Shaping a nanobody for a DUF2239 family protein

How can a binder cover oily side chains without stranding the charged ones beside them? Burying nonpolar surface favors association, but pulling a charge out of water is costly unless it finds a partner. A largely helical site on the target, a DUF2239 family protein from Rhodanobacteraceae, poses this problem. All structures and effects here come from prediction, so real binding may differ.

Target: MTNPSQKTAVQTTDSLAPARLQQVSRNVTMLPRHWEWLALQSRSASGTLRLLIDDARRDRDGAHRVRESKEKCYQFMRDMAGNRPHFEEAIRALFAANAALFHEKIALWPAAIREEISILSAPVWASVTEAESGS

Starting nanobody: QVQLQESGGGLVQAGGSLRLSCAASAASSSIRIMGWYRQAPGKERAAAAAATRGSSAYAADSVKGRFTISRDNAKNTVYLQMNSLKPEDTAVYYCAAFTFDPHYTRYWGQGTQVTVSS

Folding the sequences together gives this model.
């Protein structure tokens, strides 16, 4: 029911290896059905959990990165290209993640502006690369 | 957190030249774009020229061929060489700097007056 004991993680080593490569162990309480499911996997429980956690982190971080990219790109476009032809259509295409339409609508905008837009919007289109590697 | 210091404005005869400079105080922040906006009497502030870190440059159609923007990334400084000045170029010129991390932010200088007499 209630778990009154909690342990503070202690990281005491300043090792020569990069910290991101070090593994640490902690006790966790999970439901019996969770342990049963982990026992059926081809990897160890720890290996399975590491993969699941890494997948969840990538999904959350990716969606957040895309949202930030859209917002930064929109603000830049508003400030530098708000009076350009097709501005509203380009914004709609950006938020719809429609790369072909987006690039069509900004094609005649000044090259220096398009270069910065390419940098700002790159995370919006990068999902194709992640889908290819994760399927 | 970015402070911009402009210099180089003043009064000049038509056909003359001026060189504006703007130094940014940003330390480790990456300022990807620096540029110049201008606001003529009775008009809205509009972009005149801008430069990326990679030396790509934009200039508004009204100043192409007369204004040249350059940027010294090591000094976080942008310059605007203004040649063949016309009375229509009379405006307050504002330095602008754009940062994108963690958020998009556009920073402004206080402005420097350029007056072109006929």

Residues are numbered sequentially along each chain, without an antibody numbering scheme. Every mutation is in the nanobody, whose binding loops are CDR1, CDR2 and CDR3. Each round is compared with the reference, the best design so far.

1. What does glutamine in place of Tyr104, in CDR3, do? Result: The design is predicted to bind worse. Neither version has a reliable placement on the target, so contacts cannot explain the difference. The starting design remains the reference.

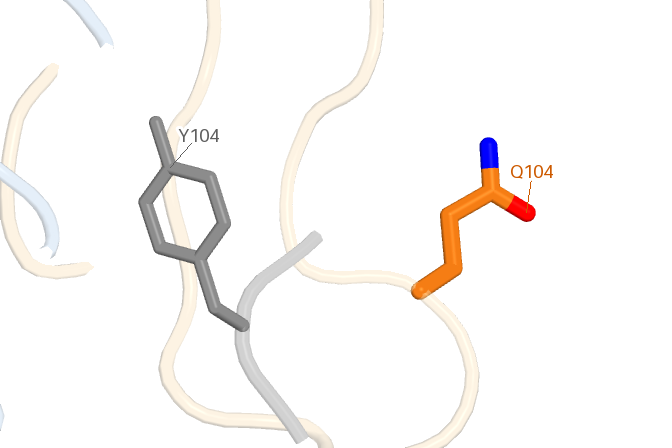
Glutamine (orange) in place of Tyr104 (gray), with the old binder laid onto the new pose and no target residue (blue in close-ups) near enough to draw. Here and below, any dashes link polar atoms that lie close in one sampled model; some don't hold up in repeat predictions, and the text doesn't count them.

2. What follows from leucine in place of Ile33 in CDR1, with serine in place of Gly54 and asparagine in place of Ser56 in CDR2? Result: The modelled interaction gets stronger, and this becomes the reference. A definite pose emerges, with Leu33 against the target's Phe76 and Asn56 against its Ala112. Ser54 and Asn56 both hydrogen-bond to the target's Glu115. Oily and charged groups each find plausible partners, though no single mutation can take the credit.

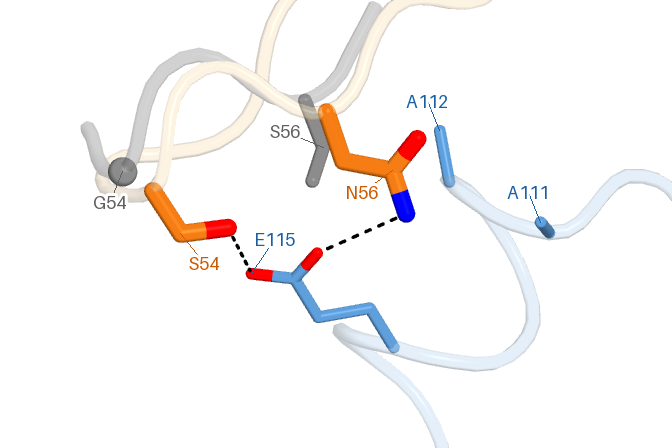
Serine in place of Gly54 and asparagine in place of Ser56, with target Ala111, Ala112 and Glu115.

3. How about methionine in place of Tyr58 in CDR2, with glutamate in place of Asp101 and isoleucine in place of Tyr104 in CDR3? Result: Predicted binding is far worse. In the reference, Tyr58 rests on the target's Pro110, Asp101 forms a salt bridge with its Lys72, and Tyr104 lies across its Gln75, Phe76 and Asp79, hydrogen-bonding to the last. The variant has no dependable pose, and this round cannot apportion blame.

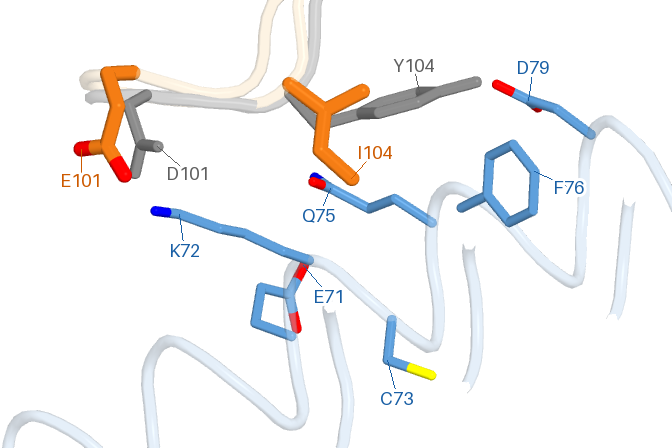
Isoleucine in place of Tyr104 and glutamate in place of Asp101, laid onto the earlier pose by target Lys72, Gln75, Phe76 and Asp79.

4. What happens with tyrosine in place of Ala57, in CDR2? Result: The mutation is predicted to destabilize the complex. Alanine only grazes the target's Ala112, and with tyrosine the placement becomes uncertain. A large ring may be hard to accommodate here.

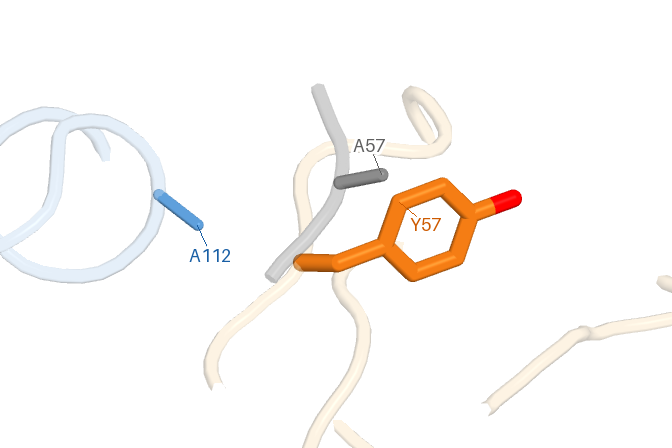
Tyrosine in place of Ala57, with target Ala112.

5. What comes of glycine in place of Tyr104, in CDR3? Result: The modelled interaction gets much weaker, leaving no clear pose. Glycine has no side chain to cover the target's Gln75 and Phe76 or reach its Asp79, and it may also loosen the loop.

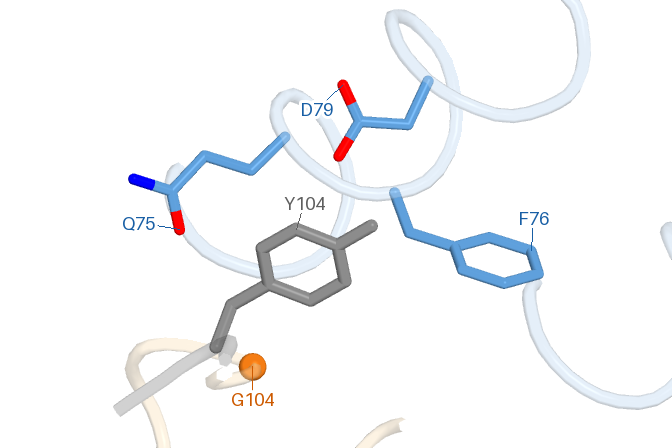
Glycine in place of Tyr104, laid onto the earlier pose by target Gln75, Phe76 and Asp79.

6. What does methionine in place of Tyr58, in CDR2, do alone? Result: This design is predicted to bind far worse. The ring that met the target's Pro110 is gone, as is any reliable pose. Flexible methionine may fit that surface poorly. This mutation alone could account for round 3.

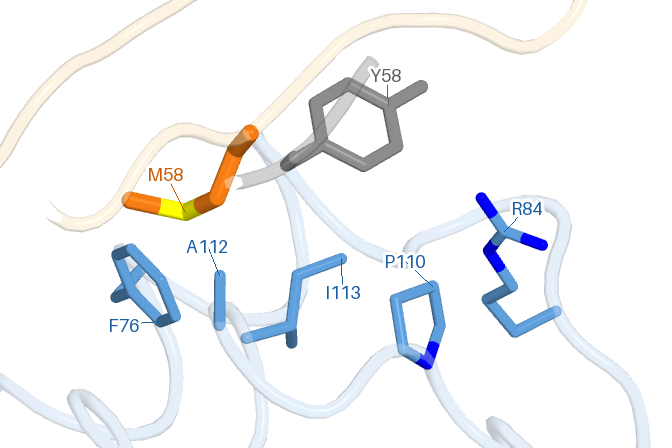
Methionine in place of Tyr58, with target Phe76, Arg84, Pro110, Ala112 and Ile113.

7. And phenylalanine in place of Tyr104, in CDR3? Result: A large destabilization of the complex is predicted, with no settled pose. Phenylalanine keeps the ring and lacks only the hydroxyl, which suggests that tyrosine's hydrogen bond to the target's Asp79 matters greatly.

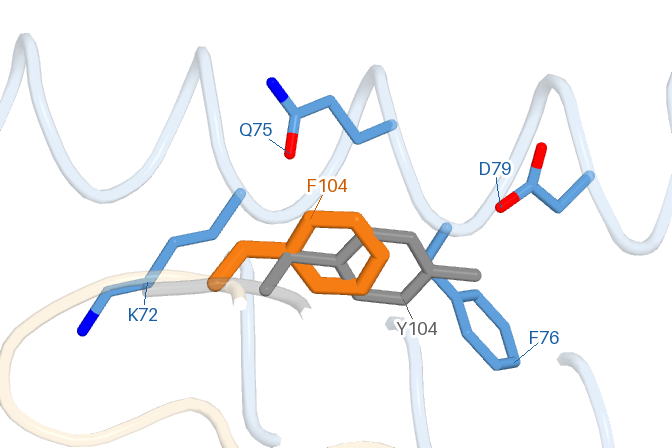
Phenylalanine in place of Tyr104, with target Lys72, Gln75, Phe76 and Asp79.

8. What about leucine in place of Arg32 in CDR1, with aspartate in place of Phe98 and tyrosine in place of Arg106 in CDR3? Result: The modelled interaction weakens sharply, and the pose becomes doubtful. In the reference, Arg32 and Arg106 form salt bridges with the target's Glu116 and Asp79 respectively, while Phe98 covers its Phe76 and Met80. Removing two positive charges and bringing an acid to an oily patch could each hurt.

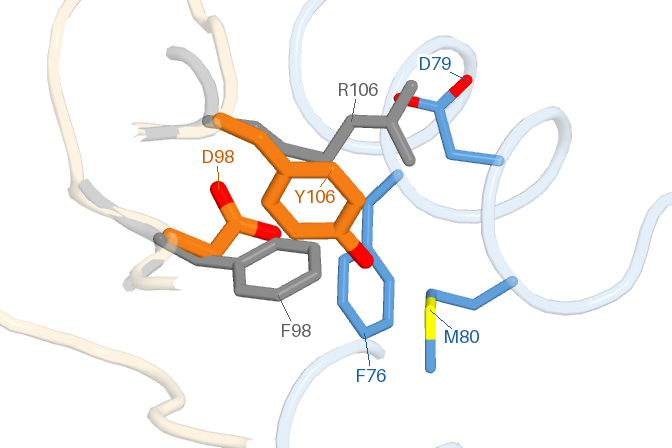
Tyrosine in place of Arg106 and aspartate in place of Phe98, laid onto the earlier pose by target Phe76, Asp79 and Met80.

9. How does threonine in place of Ala57, in CDR2, fare? Result: It is predicted to bind far better and becomes the reference. Like alanine, threonine merely brushes the target's Ala112. The gains lie elsewhere: Leu33 now reaches the target's Met80, and Phe100 its Glu116. The small branched side chain may adjust how the nanobody sits, but its own contacts do not explain the improvement.

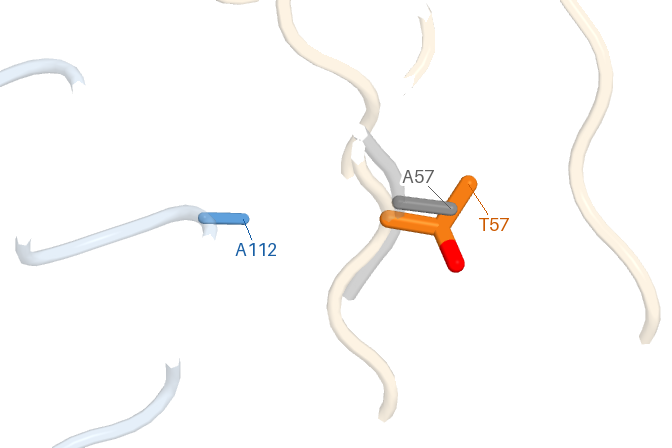
Threonine in place of Ala57, with target Ala112.

10. What follows from glutamate in place of Arg32 and phenylalanine in place of Leu33 in CDR1, with aspartate in place of Pro102 in CDR3? Result: The modelled complex is greatly destabilized and has no trustworthy pose. Arg32 pairs with the target's Glu116, which glutamate would repel. Leu33 fits against the target's Phe76, Met80 and Glu116, where a ring might crowd. Pro102 makes a backbone hydrogen bond to the target's Lys72 and may stiffen its own loop. Any of these changes could be responsible.

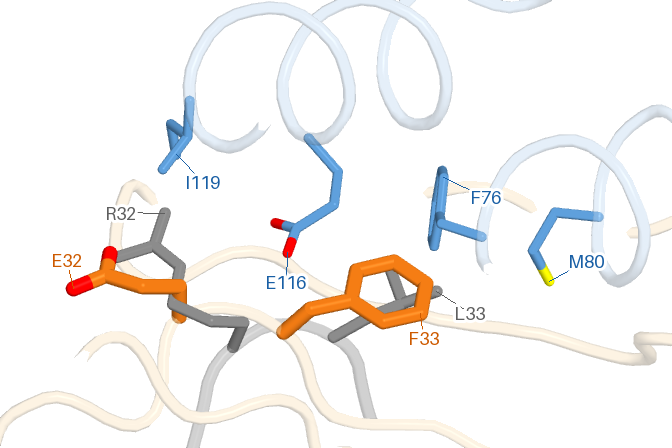
Phenylalanine in place of Leu33 and glutamate in place of Arg32, with target Phe76, Met80, Glu116 and Ile119.

11. What is the effect of glutamate in place of Arg106, in CDR3? Result: Predicted binding falls steeply, and no convincing placement remains. Arginine lies against the target's Asp79 in a salt bridge, so reversing the charge probably turns attraction into repulsion.

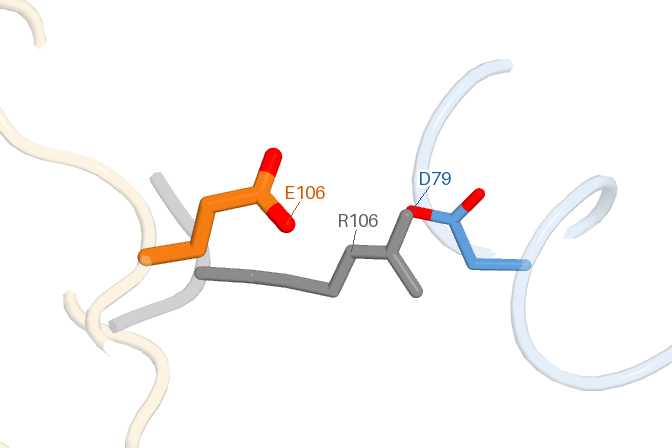
Glutamate in place of Arg106, laid onto the earlier pose by target Asp79.

12. How does CDR2 take asparagine in place of Ser54, phenylalanine in place of Thr57 and phenylalanine in place of Tyr58? Result: The design is predicted to bind much worse, with its pose in doubt. In the reference, Ser54 hydrogen-bonds to the target's Glu115, Thr57 skims its Ala112, and Tyr58 covers its Met80, Pro110 and Ile113. A ring at position 57 recalls round 4, but the cause is not isolated.

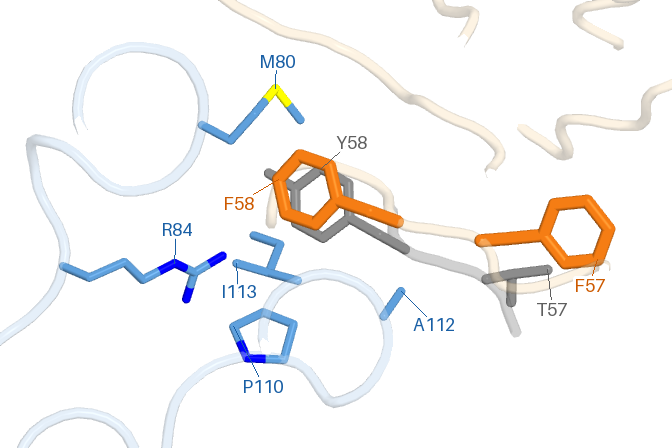
Phenylalanine in place of both Tyr58 and Thr57, with target Met80, Arg84, Pro110, Ala112 and Ile113.

13. What does tyrosine in place of Phe100, in CDR3, do? Result: The mutation is predicted to stabilize the complex and is carried forward. Tyrosine keeps the backbone hydrogen bond to the target's Lys72 and the packing against its Phe76, Glu116 and Leu120. It adds contact with the target's Ile119 and a hydrogen bond to Glu116. A ring with a polar tip seems suited to this border between oily and acidic surface.

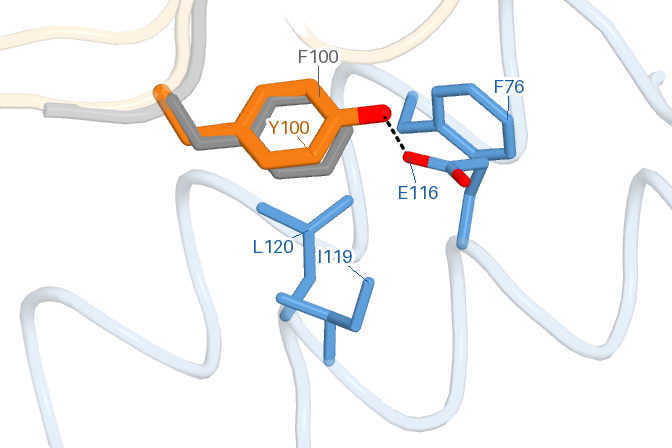
Tyrosine in place of Phe100, with target Phe76, Glu116, Ile119 and Leu120.

14. What about threonine in place of Asp101, in CDR3? Result: Predicted binding is essentially unchanged, so the reference stays. The salt bridge with the target's Lys72 gives way to a glancing contact. That pairing apparently adds little, perhaps because water competes for both charges.

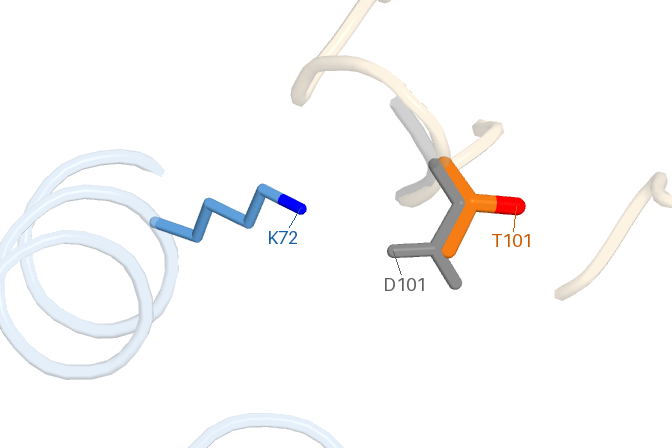
Threonine in place of Asp101, with target Lys72.

15. And valine in place of Tyr58, in CDR2? Result: The modelled interaction holds about level, and tyrosine is kept. Valine retains the target's Pro110 and gains its Ala112, but loses its Met80 and Ile113. The nanobody's Ala47 also leaves Met80, and its Tyr100 leaves the target's Phe76. A ring is thus dispensable in this reference. Valine may fit better than methionine, although that was tried in an earlier design, and the contacts leave the contrast unexplained.

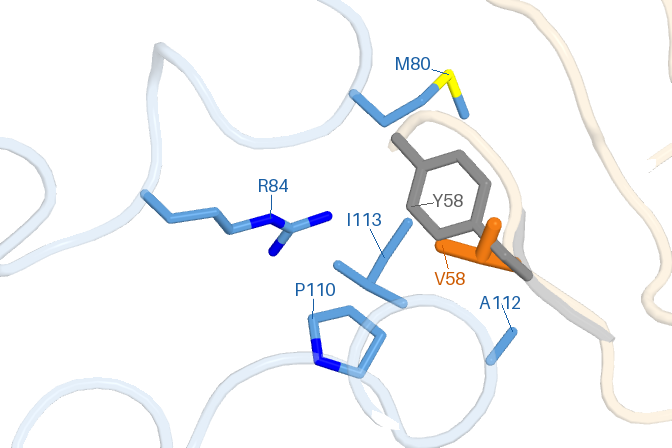
Valine in place of Tyr58, with target Met80, Arg84, Pro110, Ala112 and Ile113.

16. What happens with alanine in place of Tyr104, in CDR3? Result: Much weaker binding is predicted, without a secure pose. Tyrosine now spans the target's Lys72, Gln75, Phe76 and Asp79, still hydrogen-bonding to Asp79. A methyl group presumably replaces neither the coverage nor the bond.

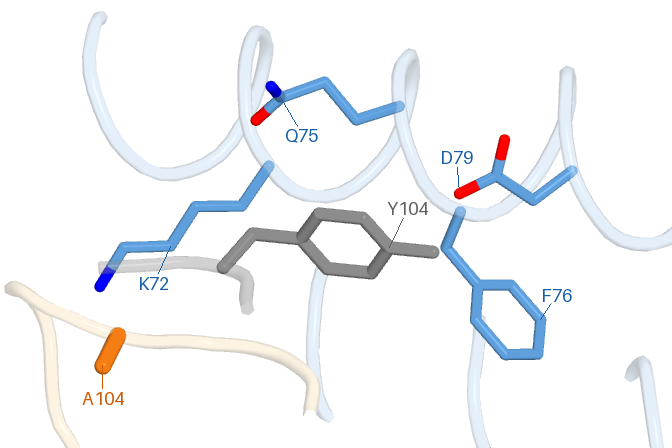
Alanine in place of Tyr104, laid onto the earlier pose by target Lys72, Gln75, Phe76 and Asp79.

17. What comes of glycine in place of Ser55, in CDR2? Result: Modelled stability stays about the same, and serine is retained. Neither residue touches the target consistently, which probably explains the indifference.

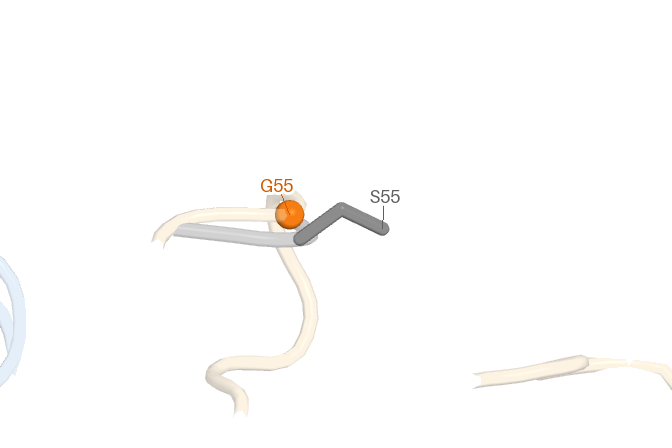
Glycine in place of Ser55, with no target residue near enough to draw.

The best design overall comes from round 13 and carries Leu33, Ser54, Asn56, Thr57 and Tyr100. It has a confidently modelled interface and is predicted to bind far better than the start.

Final nanobody: QVQLQESGGGLVQAGGSLRLSCAASAASSSIRLMGWYRQAPGKERAAAAAATRSSNTYAADSVKGRFTISRDNAKNTVYLQMNSLKPEDTAVYYCAAFTYDPHYTRYWGQGTQVTVSS

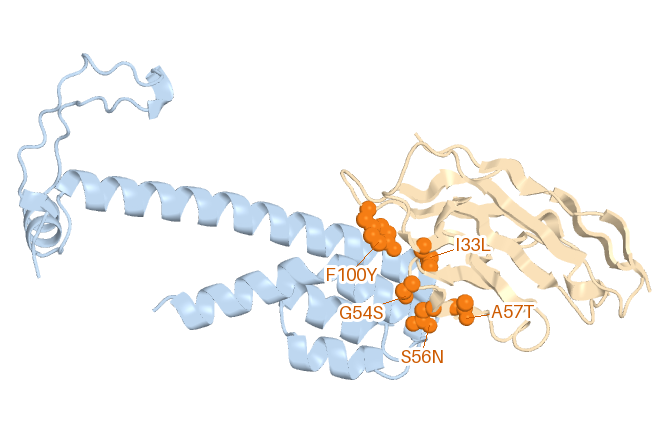
The final complex, with the target pale blue, the nanobody pale orange and side chains that differ from the start as orange spheres.

What does this target want? The predictions favor nonpolar cover for its Phe76 and Met80, supplied by the nanobody's Leu33 and Phe98, with framework Tyr37 and Ala47 also meeting Met80. They favor polar partners for the surrounding acids: Tyr104 and Arg106 for the target's Asp79, Tyr100 for its Glu116, and Thr52, Ser54 and Asn56 for its Glu115. The backbone at nanobody positions 100 and 102 holds the target's Lys72.

In the nanobody, small branched threonine is preferred at 57, tyrosine or valine serves at 58, and 55 and 101 tolerate the changes tried. The predictions argue against replacing Tyr104, even with phenylalanine, and against an acid at 106, a bulky ring at 57 or methionine at 58.